# Designing a minibinder for a NifB/NifX family protein

A tryptophan on a loop stands out at the binding site of our target, a NifB/NifX family molybdenum-iron cluster-binding protein from Desulfobacterales. The rest of the site is mostly loops too, mixing nonpolar and charged side chains.

Target sequence: MRVAVAVWKDRISPVFDVSRDILVLDIENGIITGKHGERFASDNSAHKLTRLAELRVQKLICGAISQPLADMLTSNGIKTLSFIAGGIEEVIAAYLAGNLPNPALSMPGCCSRRRRSRREVGLGRYRKNTWDTGETTNQKDK

Starting binder, 67 residues: MREEIEEAERLLKEKMEQFKDDKEKREKIEEIQKLFEKAKEEVKRGNNRYSVMLIFAMIYFLKLMSQ

Predicted complex (target, then binder):
């Protein structure tokens, strides 16, 4: 199976619509048998679809993705695991273990319940702030 | 959502100025801004959780680019 991972520096690229670098993985029986980088020539959605199809990519692991681009990929047989966040190695390991999607590797604020179900600390709605990096908001937003 | 939109606008302005002499980063910020404006319009029309998630992701990306 061939999987593309949208990358930026050492992590999953936060927004696929503006991402040009991908890591292409050949995976068989849970083992990576091939790996190489590819780069899109532009951010144009049709170009990205054409290149992914030429590379015979079956699944894309990425961060955020706009709805039109996601629909275009899906309509052309490319499945997406989107709104993923984290370091490249960490995300790939989770994927191979059958552990994606995973709340710990989700884009901030994107999960099905705003991360309130993320174990929080019990305060429920607060956190939101949660990105926990502490900087963006603090606790609770609002 | 208003606070996040204001934060994204502030970050886009800051990054455009910070990277005004770095063509590659400036072009990326301009593309992010185009995507942000579309998402903002969809949120203002009162119905788009997907666009809300895109705005959060753009804020996250802009902050990472500072490093």
């Amino acid at each position: 199976m061939r999987v593309a991972v949208a990358v930026w520096k050492d992590r999953i690229s936060p927004v696929f619509d503006v991402s040009r670098d991908i890591l292409v993985l050949d995976i068989e029986n849970g083992i990576i048998t091939g790996k190489h980088g590819e780069r899109f020539a532009s951010d144009n959605s049709a170009h990205k679809l054409t290149r992914l199809a030429e590379l015979r990519v079956q699944k894309l692991i990425c961060g955020a993705i706009s709805q039109p681009l996601a629909d275009m990929l899906t309509s052309n047989g490319i499945k997406t695991l989107s709104f993923i966040a984290g370091g490249i190695e960490e995300v790939i390991a989770a994927y191979l273990a059958g552990n994606l999607p995973n709340p710990a590797l989700s884009m901030p604020g994107c999960c099905s319940r705003r991360r309130r179900s993320r174990r929080e600390v019990g305060l429920g709605r607060y956190r939101k702030n949660t990105w926990d990096t502490g900087e963006t908001t603090n606790q609770k937003d609002k | 959502m208003r606070e996040e939109i204001e934060e994204a606008e502030r970050l886009l302005k800051e990054k455009m100025e910070q990277f005004k002499d770095d063509k590659e980063k400036r072009e990326k910020i301009e593309e992010i801004q185009k995507l942000f404006e579309k998402a903002k319009e969809e949120v203002k029309r009162g119905n788009n959780r997907y666009s809300v998630m895109l705005i959060f992701a753009m804020i996250y990306f802009l902050k990472l680019m500072s490093q």

Every structure and every effect on binding described here comes from computation rather than experiment. The binder meets the target through helices 2 and 3. Each design is made from and compared with the current lead, which at first is the starting binder.

## 1. p.Ala57Lys and p.Phe61Leu

On binder helix 3, Ala57 rests against target Met107, while Phe61 contacts target Trp8, Pro14, Val15 and Val18. What happens when they become lysine and leucine?

The pair is predicted to diminish binding sharply. No reliable bound arrangement emerges, so crowding by lysine and loss of the aromatic ring are only possible explanations.

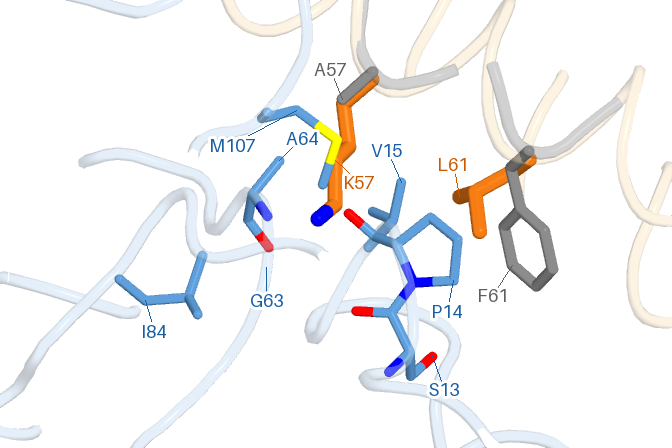
The p.Phe61Leu and p.Ala57Lys variant is laid onto the earlier pose, with old side chains gray, new ones orange, and target residues including Pro14, Val15 and Met107 blue. Dashes in these pictures mark polar contacts in a single prediction; the text goes by what most predictions agree on, which may be fewer bonds.

## 2. p.Leu54Ile and p.Phe61His

Binder Leu54, also on helix 3, lies against target Ala64 and Ser66. Can isoleucine replace it while histidine takes over from Phe61?

The modelled interaction gets much weaker. Ile54 adds target Ile65, but the binder shifts, His61 lacks the contacts with target Val15 and Val18, and Ala57 leaves target Met107. A smaller, more polar ring probably suits this nonpolar patch poorly, though either change could be responsible.

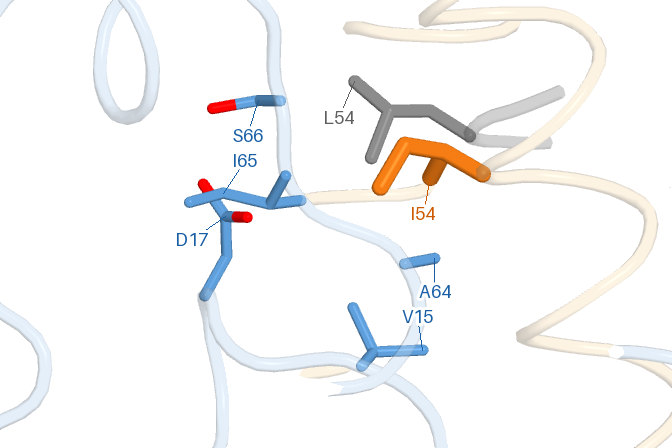
The p.Leu54Ile change is shown with target Ala64, Ile65 and Ser66.

## 3. p.Glu31Phe

Glu31, on binder helix 2, sits near another negative charge, target Asp43. How does an uncharged phenylalanine fare there?

It is expected to reduce affinity. Phe31 contacts target Asp17, Val18 and Asp43, and in the shifted complex binder Glu24 pairs with target Arg39. These added contacts do not explain the loss, although two aspartates may be poor neighbors for a nonpolar ring.

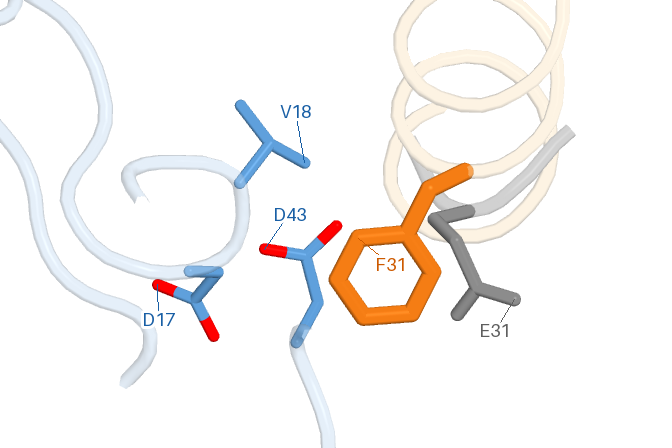
The p.Glu31Phe change appears beside target Asp17, Val18 and Asp43.

## 4. p.Leu35Pro and p.Ala57Glu

Binder Leu35 lies against target Asp17, and Ala57 against target Met107. What do proline and glutamate do in their places?

They bring a large predicted loss, and the binder cannot be placed with confidence. Proline may disrupt helix 2, and glutamate may force a charge into a tight space.

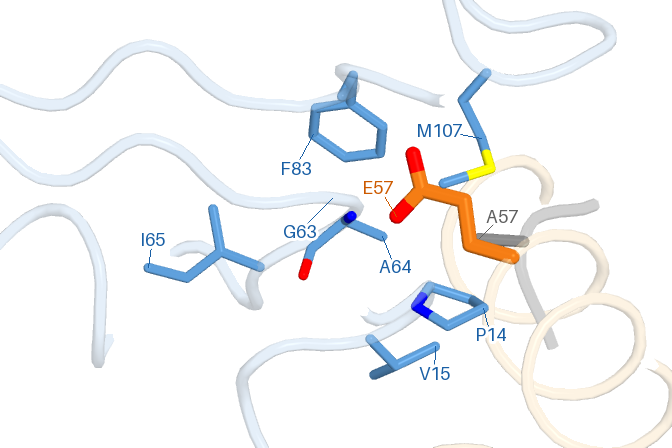
The p.Ala57Glu change is overlaid on the earlier pose near target Pro14, Val15, Ala64 and Met107.

## 5. p.Leu64Lys

Near the end of binder helix 3, Leu64 touches target Trp8 and Arg11. What does lysine do here?

Predicted binding is essentially unchanged, so the change is not kept. Lys64 still meets Trp8 and makes a backbone hydrogen bond to target Lys9. The binder shifts, gaining salt bridges to target Arg20 and Arg39 but losing several nonpolar contacts, and these effects may cancel.

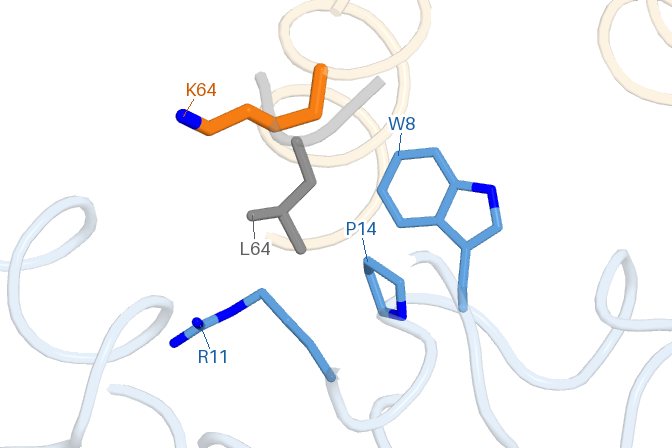
The p.Leu64Lys change is drawn with target Trp8, Arg11 and Pro14.

## 6. p.Lys28Leu

Lys28, on binder helix 2, donates a hydrogen bond to the backbone of target Val18. What follows if it becomes leucine?

The change is predicted to boost binding, and this design becomes the current lead. Leu28 nestles against Val18, and a shift brings binder Glu31 against that valine too. Covering its nonpolar side chain seems worth more than the hydrogen bond.

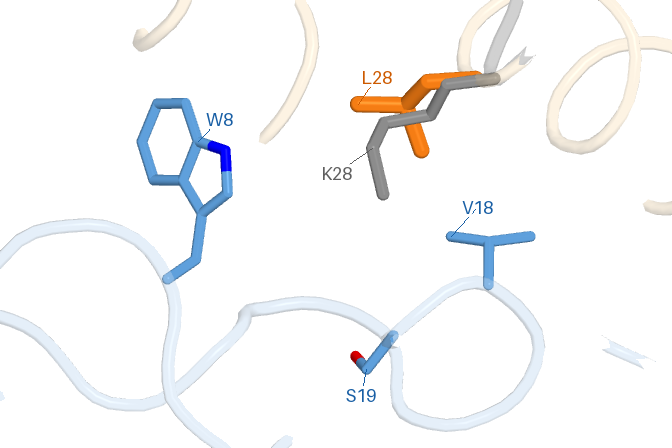
The p.Lys28Leu change is shown with target Trp8, Val18 and Ser19.

## 7. p.Met58Arg

Met58, on binder helix 3, only grazes target Val15. How does arginine do in its place?

It is expected to reduce affinity greatly, and no dependable complex emerges. The faint original contact explains little. Perhaps the charge is hard to accommodate beside the valine or within the binder's own fold.

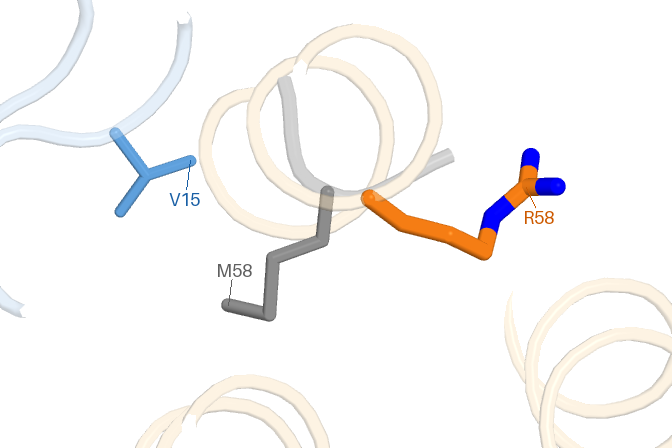
The p.Met58Arg variant is laid onto the earlier pose beside target Val15.

## 8. p.Glu3Arg and p.Tyr60Glu

Glu3, on binder helix 1, has no lasting target contact. Tyr60, on helix 3, hydrogen-bonds to target Arg11 and contacts target Pro14, Met107 and Pro108. What comes of making them arginine and glutamate?

The modelled interaction gets stronger, and both changes join the current lead. Neither new residue holds a consistent target contact, although binder Leu54 now reaches target Ile65. Removing the ring may let helix 3 settle differently, but neither change can be credited alone.

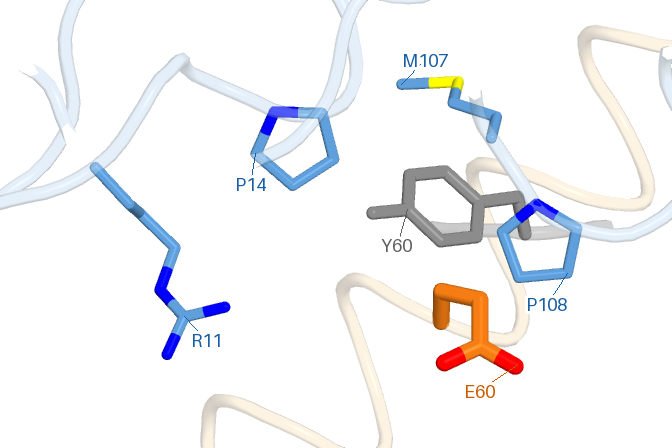
The p.Tyr60Glu change appears with target Arg11, Pro14, Met107 and Pro108.

## 9. p.Asn48Tyr

Asn48, in the binder loop before helix 3, brushes target Gln67. What does the larger tyrosine bring?

The result is a predicted loss. Tyr48 finds no stable partner on the target. The contacts offer little explanation, but asparagine often suits the backbone shapes of turns.

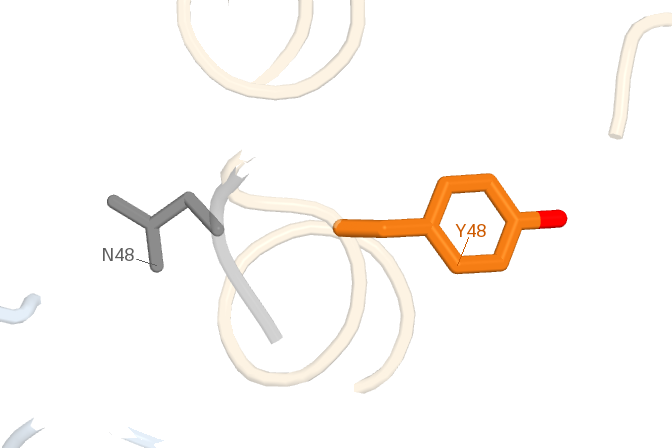
The p.Asn48Tyr change is shown with the old binder laid onto the new pose and no target residue close enough to draw.

## 10. p.Asn48Ser and p.Leu54Val

Binder Asn48 skims target Gln67, while Leu54 covers target Ala64, Ile65 and Ser66. What if both shrink, to serine and valine?

Together they are predicted to diminish binding greatly. Ser48 makes no lasting contact, and Val54 scarcely reaches its three partners. Leucine's length probably matters, though the loop change may contribute.

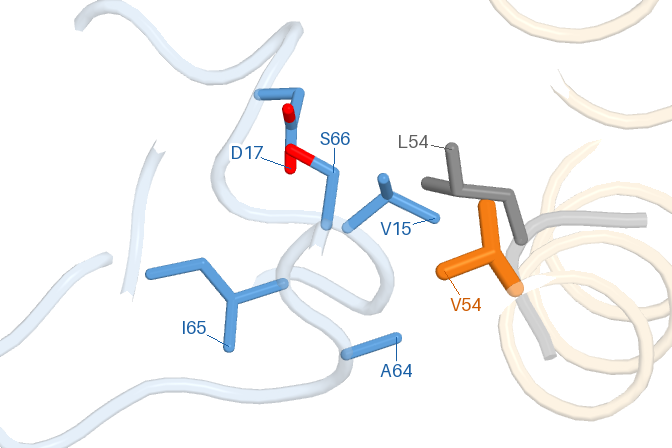
The p.Leu54Val change is drawn beside target Ala64, Ile65 and Ser66.

## 11. p.Leu35Ile

Binder Leu35 leans on target Asp17. Does its isomer, isoleucine, behave any differently?

The modelled interaction gets weaker. Ile35 keeps the contact and binder Met53 gains one with target Met107, so the contacts leave this unexplained. Branching close to the backbone may suit the helix less well.

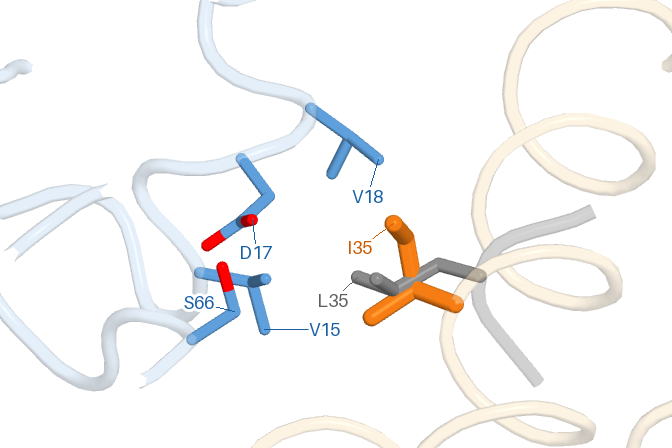
The p.Leu35Ile change is shown with target Val15, Asp17, Val18 and Ser66.

## 12. p.Ala57Lys

Binder Ala57 still sits against target Met107. What does lysine do there when Phe61 stays in place?

It produces a large predicted loss, with no trustworthy placement of the binder. This change is therefore damaging by itself in the model, probably because a long, charged side chain has no room.

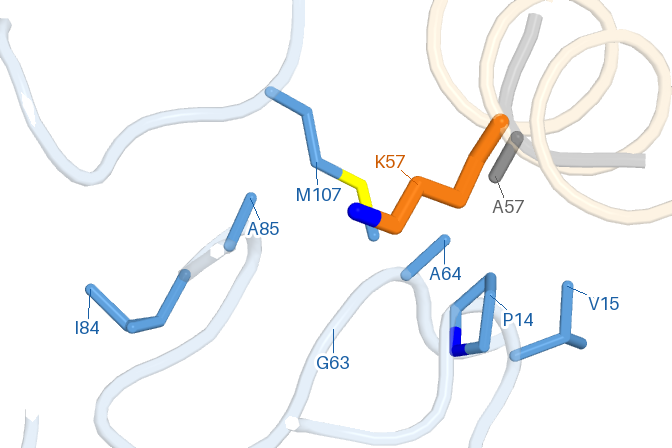
The p.Ala57Lys variant is overlaid on the earlier pose near target Pro14, Val15, Ala64 and Met107.

## 13. p.Met58Gln

Binder Met58 has only a glancing contact with target Val15. Can glutamine, polar but similar in size, stand in?

It is expected to reduce affinity severely, although Gln58 keeps the same faint contact. Given the arginine result, nonpolar character seems to matter here, possibly for the binder's own packing.

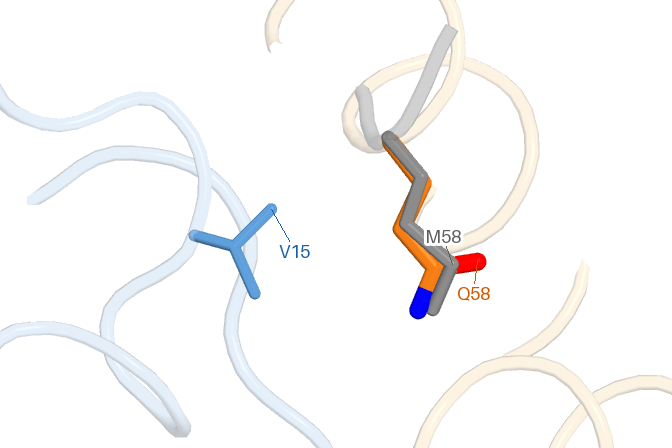
The p.Met58Gln change appears beside target Val15.

## 14. p.Glu31Gln and p.Phe56Tyr

Binder Glu31 touches target Val18 near Asp43, while Phe56 on helix 3 just reaches target Gly109. What happens when the first loses its charge and the second gains a hydroxyl?

Predicted binding holds about level, and the current lead stays. Gln31 keeps the valine contact without the like-charge pairing, and Tyr56 has no regular partner. The effects may be small or may offset each other.

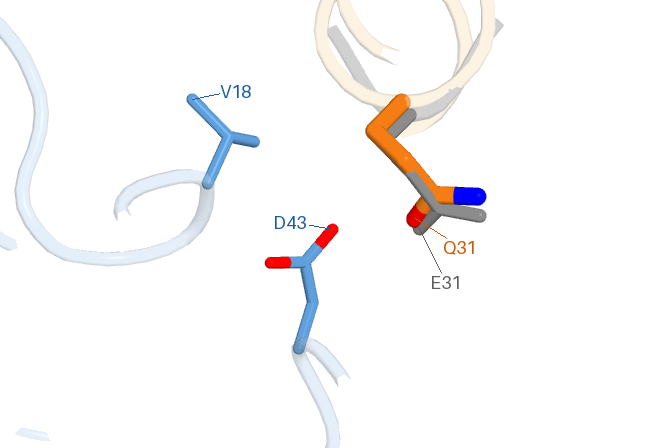
The p.Glu31Gln change is drawn with target Val18 and Asp43.

## 15. p.Ala57Gly

Binder Ala57 offers target Met107 a single methyl group. What if glycine removes it?

The change is expected to enhance affinity and enters the current lead. Gly57 lightly touches target Pro14, Val15, Ala64 and Met107. Binder Arg49, Met53 and Glu60 gain contacts with target Phe83, Met107 and Pro14, respectively. Glycine usually destabilizes helices, but here it may allow a closer approach, consistent with the results for lysine and glutamate.

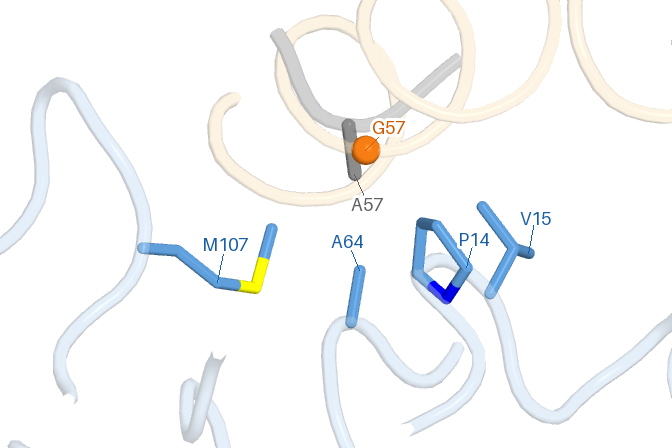
The p.Ala57Gly change is shown with target Pro14, Val15, Ala64 and Met107.

## 16. p.Glu60Trp and p.Met65Lys

On binder helix 3, Glu60 now meets target Pro14, and Met65 lies against target Trp8. How do tryptophan and lysine compare?

The modelled interaction gets far weaker. Trp60 contacts target Pro14 and Pro108, but Lys65 lets go of Trp8, and binder Glu31 loses target Val18. Either the added bulk or the lost methionine could be the cause.

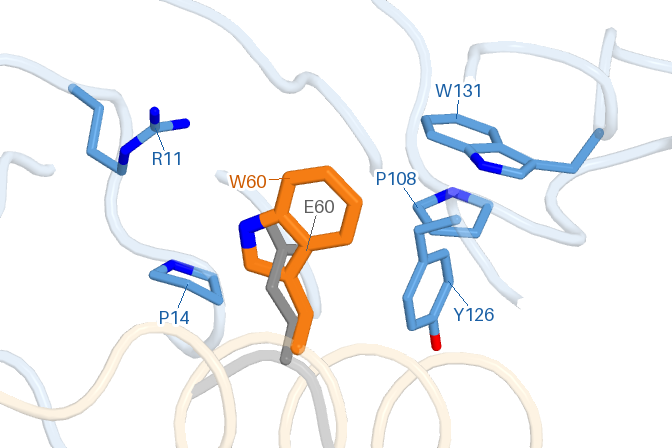
The p.Glu60Trp change is shown with the old binder laid onto the new pose, near target Arg11, Pro14, Pro108, Tyr126 and Trp131.

## What this target wants from a binder

The best design overall is design 15, which carries p.Glu3Arg, p.Lys28Leu, p.Ala57Gly and p.Tyr60Glu. It shows a large predicted gain over the start, and its interface is modelled with confidence.

Its sequence: MRREIEEAERLLKEKMEQFKDDKEKRELIEEIQKLFEKAKEEVKRGNNRYSVMLIFGMIEFLKLMSQ

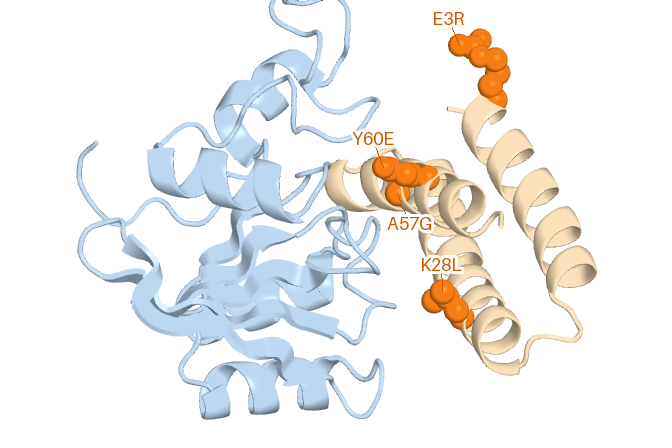
The whole final complex is shown with the target pale blue, the binder pale orange, and side chains that differ from the start as orange spheres.

The predictions favor a largely nonpolar helix 3 lying close to the target. Binder Phe61 covers target Trp8, Pro14, Val15 and Val18, with binder Leu64 and Met65 also meeting the tryptophan. Binder Leu54 spans target Ala64 to Ser66, while binder Tyr50 and Met53, neither of them varied, cover target Phe83.

Single changes give the clearest preferences in the binder: glycine at 57, leucine at 28 against target Val18, leucine at 35, methionine at 58 and asparagine at 48. Paired changes suggest, less firmly, keeping Leu54, Phe61 and Met65 and choosing glutamate over a large ring at 60.

The predictions disfavor long, charged side chains at binder position 57, polar ones at 58, phenylalanine at 31 and tyrosine at 48. Overall, they appear to reward a close fit more than added contacts from bulky side chains.